# Shaping a nanobody against a helix-turn-helix protein

The starting design is a 118-residue nanobody that finds no dependable placement on its target, an HTH cro/C1-type domain-containing protein from Bacteroidota.

Target sequence, possibly a single domain: MKNDKAIKAFGQRVRDLRNSLLLSQEQLANSADIPLSQVGRIERGEVNVTISTIYALSKALNTPIDKLLPLVD

Starting nanobody: QVQLVETGGGLVQPGGSLKLSCAASGSVSKFDFYGWYRQAPGKQRELVATMLSTNMIISEDSVKGRFTISRDNAKNTVYLQMNSLKPEDTAVYYCNALQFGPRIETYWGQGTQVTVSS

Backbone model:
């Protein structure tokens, strides 16, 4: 079962953090060891990411997981 | 209104040291994230060193072992200790700070020039 609102909010949060850190999608992809095309899909809310991907993004963005995950109703 | 002001830049010889300071002023709340970035002539601004409020640090590989980020919460100030400076470290150095709310609030200083000449 997918929560489309959460998936979209997470993608926007990742994009906002990446931009705030002045990182390109390629730099984030390399740091998180994720394909560049997948970073784009994640940010557009097209991927329901795995827990492993969330941990990788948390490290690459130097952001605690509780601040990486958005609040959704 | 939050203002970040960098100080401590200047001209230094290769192998020298500088300590940059970034003081937050105005209506200042606690930040979740602190960072130092630099921009050399003709290049994009790049990350140098960052620190979470929990003291987790990430540094760029070219400055590891030479640059140390630290902070003093009582003074609301973040520092960058730069040792063993090289000509390629010449840049304008910027500090930034973030608050992780429902929206990410981002603050930047105006920058301080560091020149390593020879």
């Amino acid at each position: 079962m997918k929560n489309d609102k959460a998936i979209k909010a997470f993608g926007q949060r990742v994009r906002d953090l990446r931009n705030s850190l002045l990182l390109s999608q390629e730099q984030l992809a390399n740091s998180a060891d994720i394909p560049l095309s997948q970073v784009g899909r994640i940010e557009r809310g097209e991927v329901n990411v795995t827990i492993s991907t969330i941990y990788a993004l948390s490290k690459a963005l130097n952001t605690p997981i509780d601040k990486l995950l958005p609040l959704v109703d | 209104q939050v203002q970040l002001v960098e100080t401590g830049g200047g001209l230094v010889q290769p192998g020298g040291s500088l300590k940059l300071s970034c003081a937050a002023s105005g209506s200042v709340s606690k930040f979740d994230f602190y960072g130092w970035y630099r921009q050399a002539p003709g290049k994009q601004r790049e990350l140098v060193a960052t620190m979470l409020s929990t003291n987790m640090i990430i540094s760029e590989d070219s400055v590891k072992g030479r640059f140390t980020i630290s902070r003093d919460n009582a003074k609301n100030t973040v520092y960058l200790q730069m040792n063993s400076l090289k000509p390629e470290d010449t840049a304008v150095y910027y500090c930034n700070a973030l608050q992780f709310g429902p929206r990410i609030e981002t603050y930047w200083g105006q920058g301080t020039q560091v020149t390593v000449s020879s």

All structures here are models, and every effect on binding is predicted by scoring them, not measured. Numbering runs sequentially along each chain, without an antibody scheme. Each round alters the parent sequence, meaning the best design so far, and substitutions are always in the nanobody.

## The CDR2 loop

What does Ile57→Thr do in CDR2, where the isoleucine has no reliable target partner? The variant is level with the parent sequence in silico. Its placement stays uncertain with the smaller, polar side chain, and Ile57 remains.

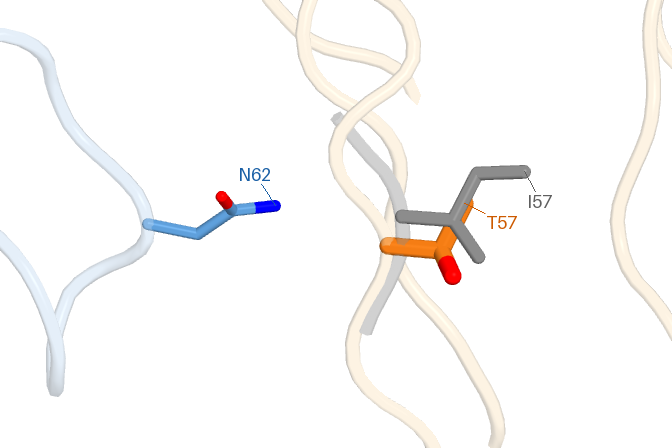
Ile57→Thr beside target Asn62, with the old side chain gray, the new one orange and target residues blue. These views use one predicted model apiece and draw its polar contacts as dashes; a bond that most other predictions lack is treated as absent in the text.

Does Ile58→Val, at the equally unplaced neighbor, make a difference? No appreciable change is predicted. Removing one carbon leaves the binding mode unresolved, so the parent sequence stands.

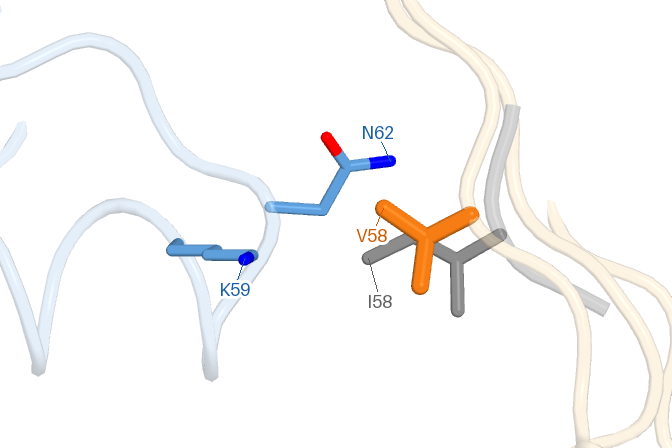
Ile58→Val with target Lys59 and Asn62.

What about Leu52→His, at another CDR2 residue without assignable contacts? The two designs score about alike. The polar ring brings no settled orientation either, and Leu52 stays.

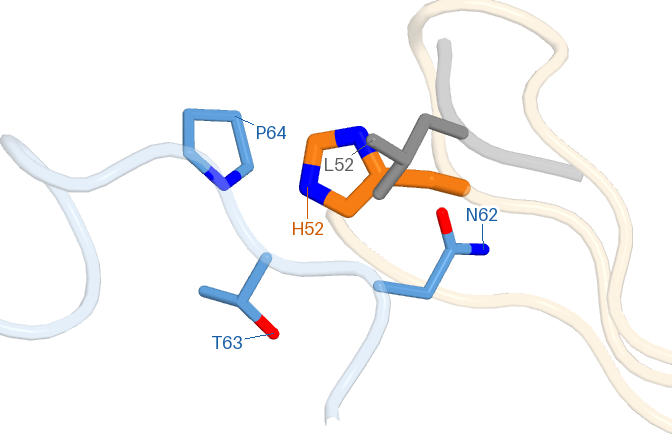
Leu52→His with target Asn62, Thr63 and Pro64.

## The loops around target Asn62 and Arg13

How do Met56→Val in CDR2 and Phe100→Leu in CDR3 fare, when neither original residue has a defined partner? The pair outperforms the parent sequence in silico and is carried forward. An interface emerges: Val56 grazes target Asn62, while Leu100 rests against target Lys67 and hydrogen-bonds through its backbone to target Arg13. A smaller side chain may let CDR3 approach more closely, but the two effects cannot be separated.

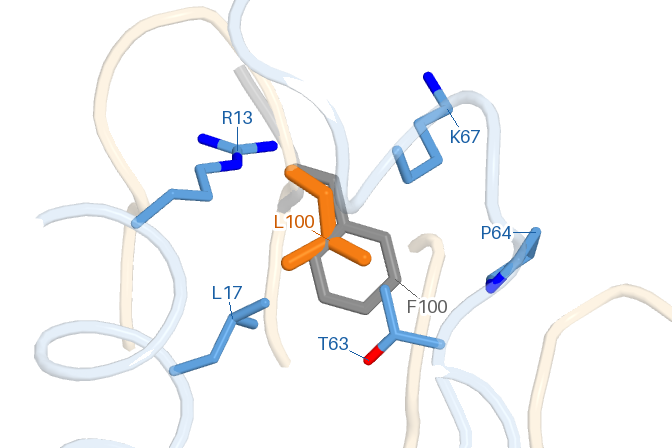
Phe100→Leu with target Arg13, Leu17, Thr63, Pro64 and Lys67.

What follows from Phe31→Leu in CDR1 together with Leu52→Asn? Phe31 has no lasting contact, whereas Leu52 lies against target Asn62, Thr63 and Pro64. The result is a predicted gain, and both are kept. Leu31 also stays clear of the target, but Asn52 hydrogen-bonds to both the side chain and backbone of Asn62. Binder Phe33 and Leu100 gain contacts with target Thr63 and Leu17 respectively, while binder Thr106 loses a hydrogen bond to target Ser20. Amide pairing plausibly helps, though Leu31 could contribute.

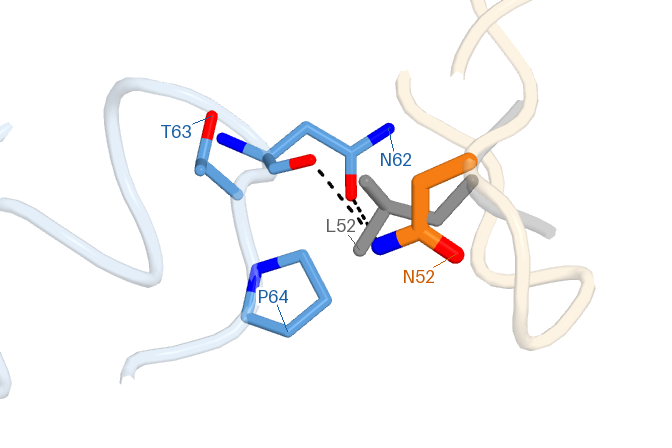
Leu52→Asn with target Asn62, Thr63 and Pro64.

Ile58 now leans on target Asn62, so what does Ile58→Arg do? It is predicted to strengthen binding and joins the parent sequence. Arg58 keeps that contact, lies along target Lys59 and hydrogen-bonds to its backbone, although the recent Phe33 and Leu100 contacts lapse. A polar group able to reach the end of this target helix probably explains the benefit.

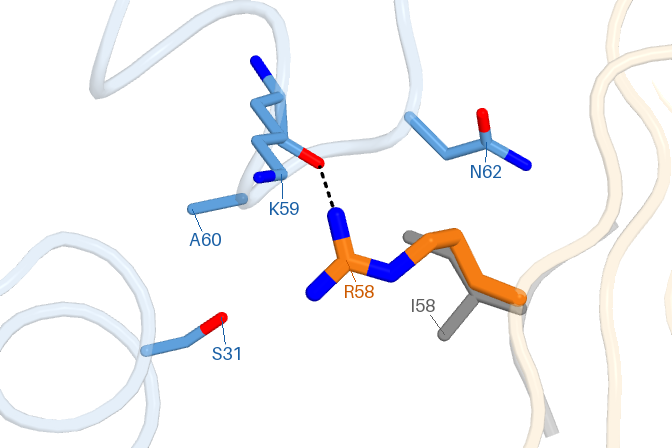
Ile58→Arg with target Ser31, Lys59, Ala60 and Asn62.

How does CDR3 respond to Leu98→Thr with Leu100→Pro? Leu98 sits against target Ser20, and Leu100 engages target Arg13 and Lys67. The variant scores far below the parent sequence and is discarded. Thr98 loses steady contact, and Pro100 only brushes Lys67, without the Arg13 bond. Binder Tyr37 shifts its hydrogen bond from the backbone of target Leu21 to that of Ser20, and binder Arg103 meets target Gln12 and Asp16. Proline's rigidity and threonine's shorter reach could each disturb the loop.

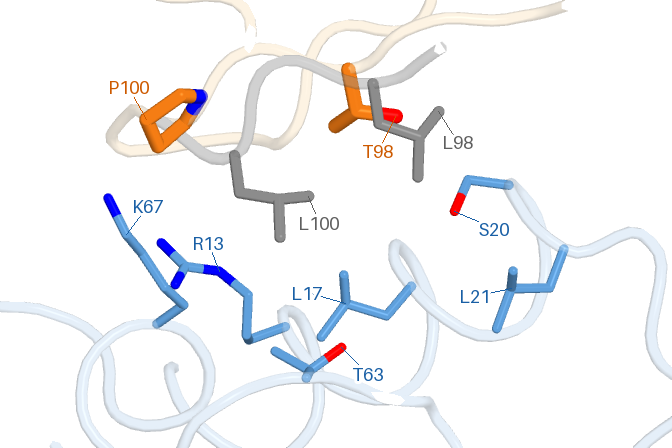
Leu100→Pro and Leu98→Thr with target Arg13, Leu17, Ser20, Leu21, Thr63 and Lys67.

What happens with Asn52→Tyr and, in CDR3, Pro102→Tyr? Asn52 bonds to target Asn62 and touches Pro64, while Pro102 skims target Arg13. This pair underperforms in silico and is dropped. Tyr52 retains only Pro64, and Tyr102 reaches target Leu71. Binder Arg58 moves from the backbone of target Lys59 to that of Ala60, and binder Ile104 meets Arg13. The ring at 52 may displace CDR2, but either tyrosine could be responsible.

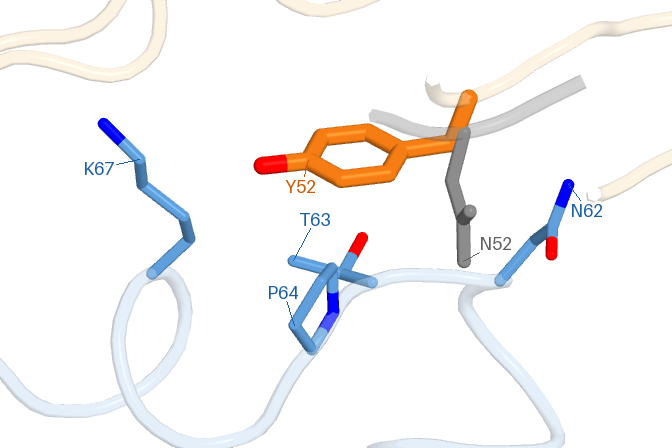
Asn52→Tyr with target Asn62, Thr63, Pro64 and Lys67.

What does Arg58→Asn mean for a residue that touches target Lys59 and Asn62 and bonds to the Lys59 backbone? The predictions are roughly tied, so Arg58 stays. Asn58 preserves the hydrogen bond and the Asn62 contact without lying along Lys59. This suggests that arginine's length and charge are dispensable.

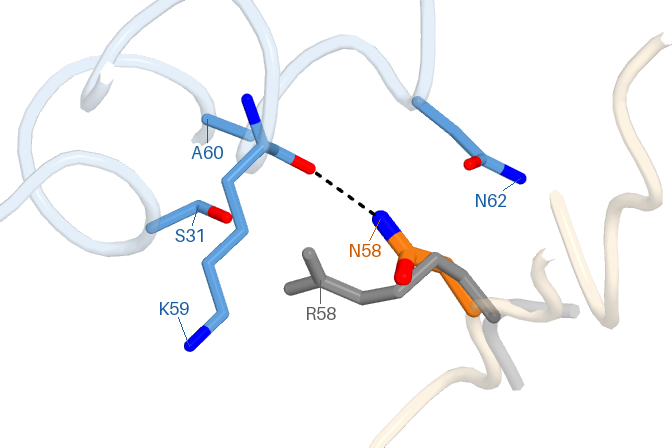
Arg58→Asn with target Ser31, Lys59, Ala60 and Asn62.

How does Asn52→Ser combine with Ile104→Arg? Asn52 bonds to target Asn62, and Ile104 in CDR3 covers target Asp16 and Leu17. A large predicted loss follows, and neither is retained. The model no longer places the nanobody reliably, so contacts cannot explain the result. Serine may be too short, or arginine may suit the surface of Leu17 poorly despite the acidic Asp16.

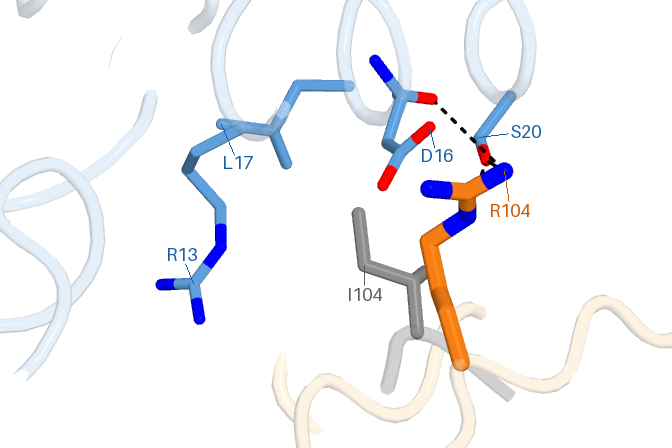
Ile104→Arg with target Arg13, Asp16, Leu17 and Ser20.

What comes of Leu100→Trp, where the leucine touches target Lys67 and its backbone bonds to Arg13? The variant is markedly inferior by the score, and Leu100 remains. Trp100 contacts target Leu17 and Lys67, but the Arg13 bond disappears, as does a salt bridge between binder Asp32 and Lys67. New contacts from binder Phe33, Ile104 and Thr106 do not compensate. The bulky ring probably pushes these polar partners out of alignment.

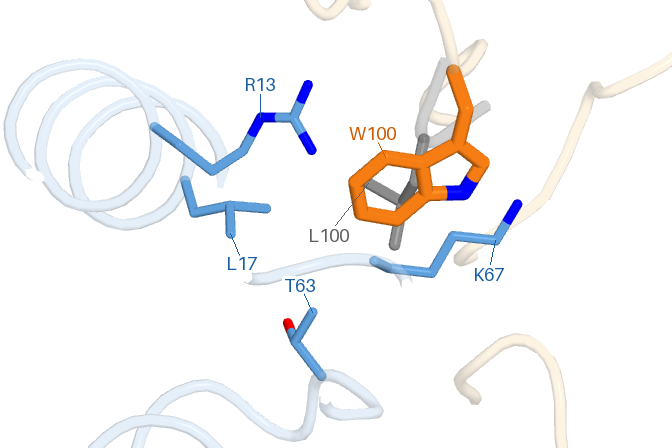
Leu100→Trp with target Arg13, Leu17, Thr63 and Lys67.

What is the effect of Asn52→Leu alone, at the residue bonded to target Asn62 and touching Pro64? It is predicted to weaken binding and is set aside. Leucine touches both residues but cannot form the hydrogen bonds. Binder Phe33 also loses Asn62, while the backbone of binder Pro102 gains a bond to target Arg13. Since the side chains are similar in size, the difference likely reflects a preference for polarity here.

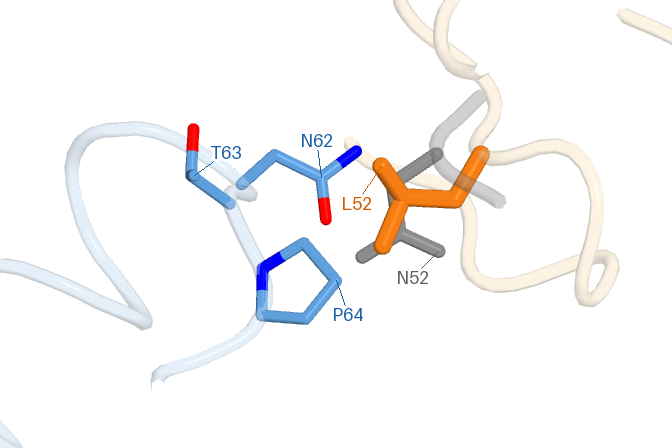
Asn52→Leu with target Asn62, Thr63 and Pro64.

## The surface around target Leu21 and Ser20, and the CDR2 edge

Phe33 in CDR1 spans target Leu21 and Asn62, so how does Phe33→Leu compare? It scores above the parent sequence and replaces it. Leu33 touches only Asn62, and binder Leu98 now reaches Leu21. Asn52 gives up Pro64 and its bond to the Asn62 backbone, keeping the side-chain bond. Removing the ring may let Leu98 settle onto the hydrophobic surface.

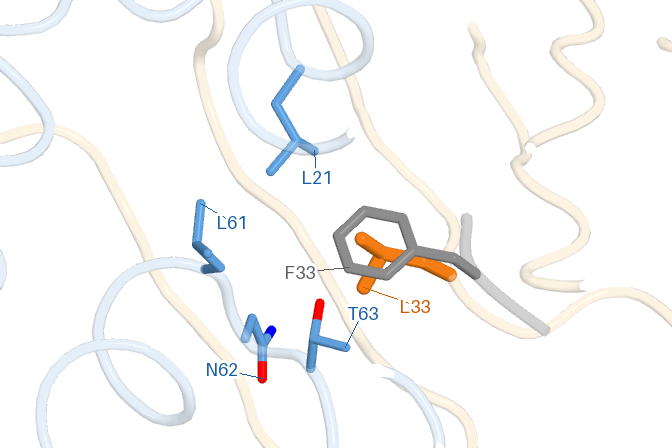
Phe33→Leu with target Leu21, Leu61, Asn62 and Thr63.

What do Asn52→Thr and Arg58→Ser do together? Both original residues touch target Asn62, with Asn52 bonded to it, and Arg58 now bonds to target Ser31 while sitting near the positive Lys59. The outcome is about even in silico, leaving the parent sequence unchanged. Both replacements touch Asn62 without those bonds, and Leu33 loses its contact with it. Relief of charge repulsion may offset the losses, and the bond from position 52 appears not to be essential.

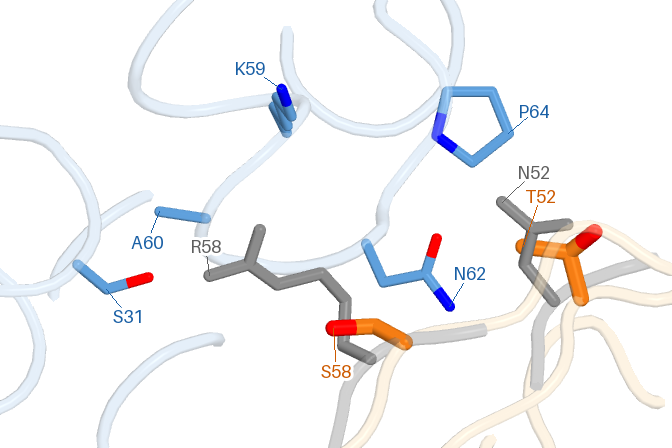
Arg58→Ser and Asn52→Thr with target Ser31, Lys59, Ala60, Asn62 and Pro64.

How does Met51→Gly with Arg58→His turn out? Met51 in CDR2 just grazes target Asn62, while Arg58 lies against it and bonds to target Ser31. The pair is a predicted loss and goes no further. Both new residues merely brush Asn62, and binder Leu98 loses target Leu21. Glycine may loosen the loop, or histidine may fit poorly; this round cannot tell which.

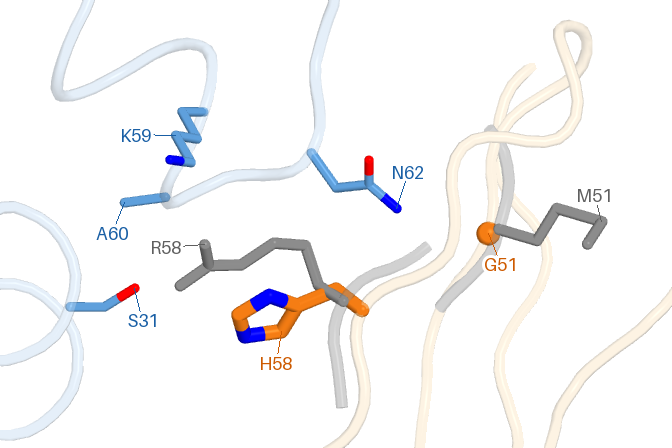
Arg58→His and Met51→Gly with target Ser31, Lys59, Ala60 and Asn62.

What does Thr106→Ser do in CDR3, where the threonine only skims target Ser20? The variant is superior by the score and is adopted. Ser106 has no persistent target contact, so the contacts leave this gain unexplained.

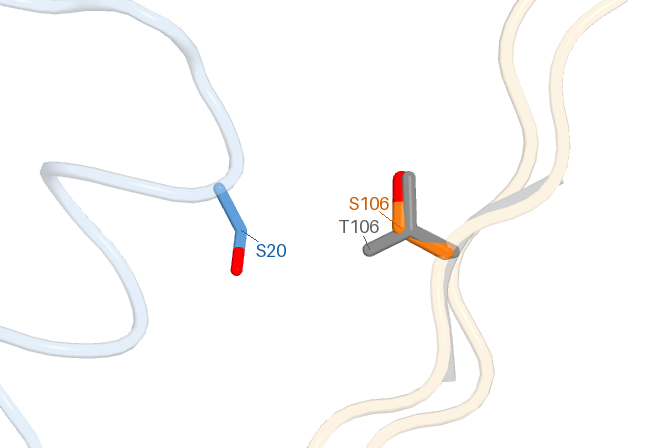
Thr106→Ser with target Ser20.

## The whole interface

The best design carries Phe31→Leu, Phe33→Leu, Leu52→Asn, Met56→Val, Ile58→Arg, Phe100→Leu and Thr106→Ser. It far outperforms the start in silico, and its interface is modelled with confidence.

Final nanobody: QVQLVETGGGLVQPGGSLKLSCAASGSVSKLDLYGWYRQAPGKQRELVATMNSTNVIRSEDSVKGRFTISRDNAKNTVYLQMNSLKPEDTAVYYCNALQLGPRIESYWGQGTQVTVSS

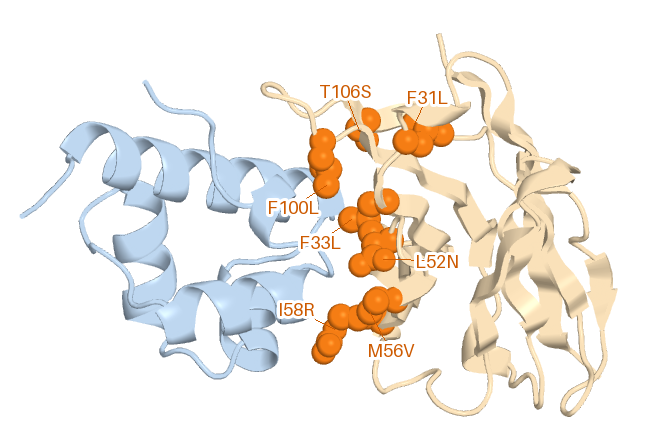
The final complex, with the target pale blue, the binder pale orange and side chains that differ from the start as orange spheres.

The predictions favor hydrophobic cover for the target's leucines. Binder Leu98 lies on Ser20 and Leu21, and Ile104 on Asp16 and Leu17. From the framework, left unchanged throughout, Tyr37, Arg45, Leu47 and Trp108 cover target Leu21 to Leu23, with Tyr37 also bonding to the Leu21 backbone.

Around target Asn62, they favor compact polar partners. Binder Thr50, Asn52 and the Val56 backbone supply hydrogen bonds, with leucine preferred to phenylalanine alongside at 33. Position 58 suits arginine or asparagine, either of which can bond to the backbone of target Lys59.

At the target's basic residues, they favor leucine at binder position 100, with the backbone at 100 and 101 bonding to Arg13 and binder Asp32 pairing with Lys67.

The predictions argue against tryptophan at 100 and leucine at 52. Proline at 100, threonine at 98, tyrosine at 52 or 102, serine at 52, arginine at 104, glycine at 51 and histidine at 58 also warrant caution, though each is disfavored only as part of a pair.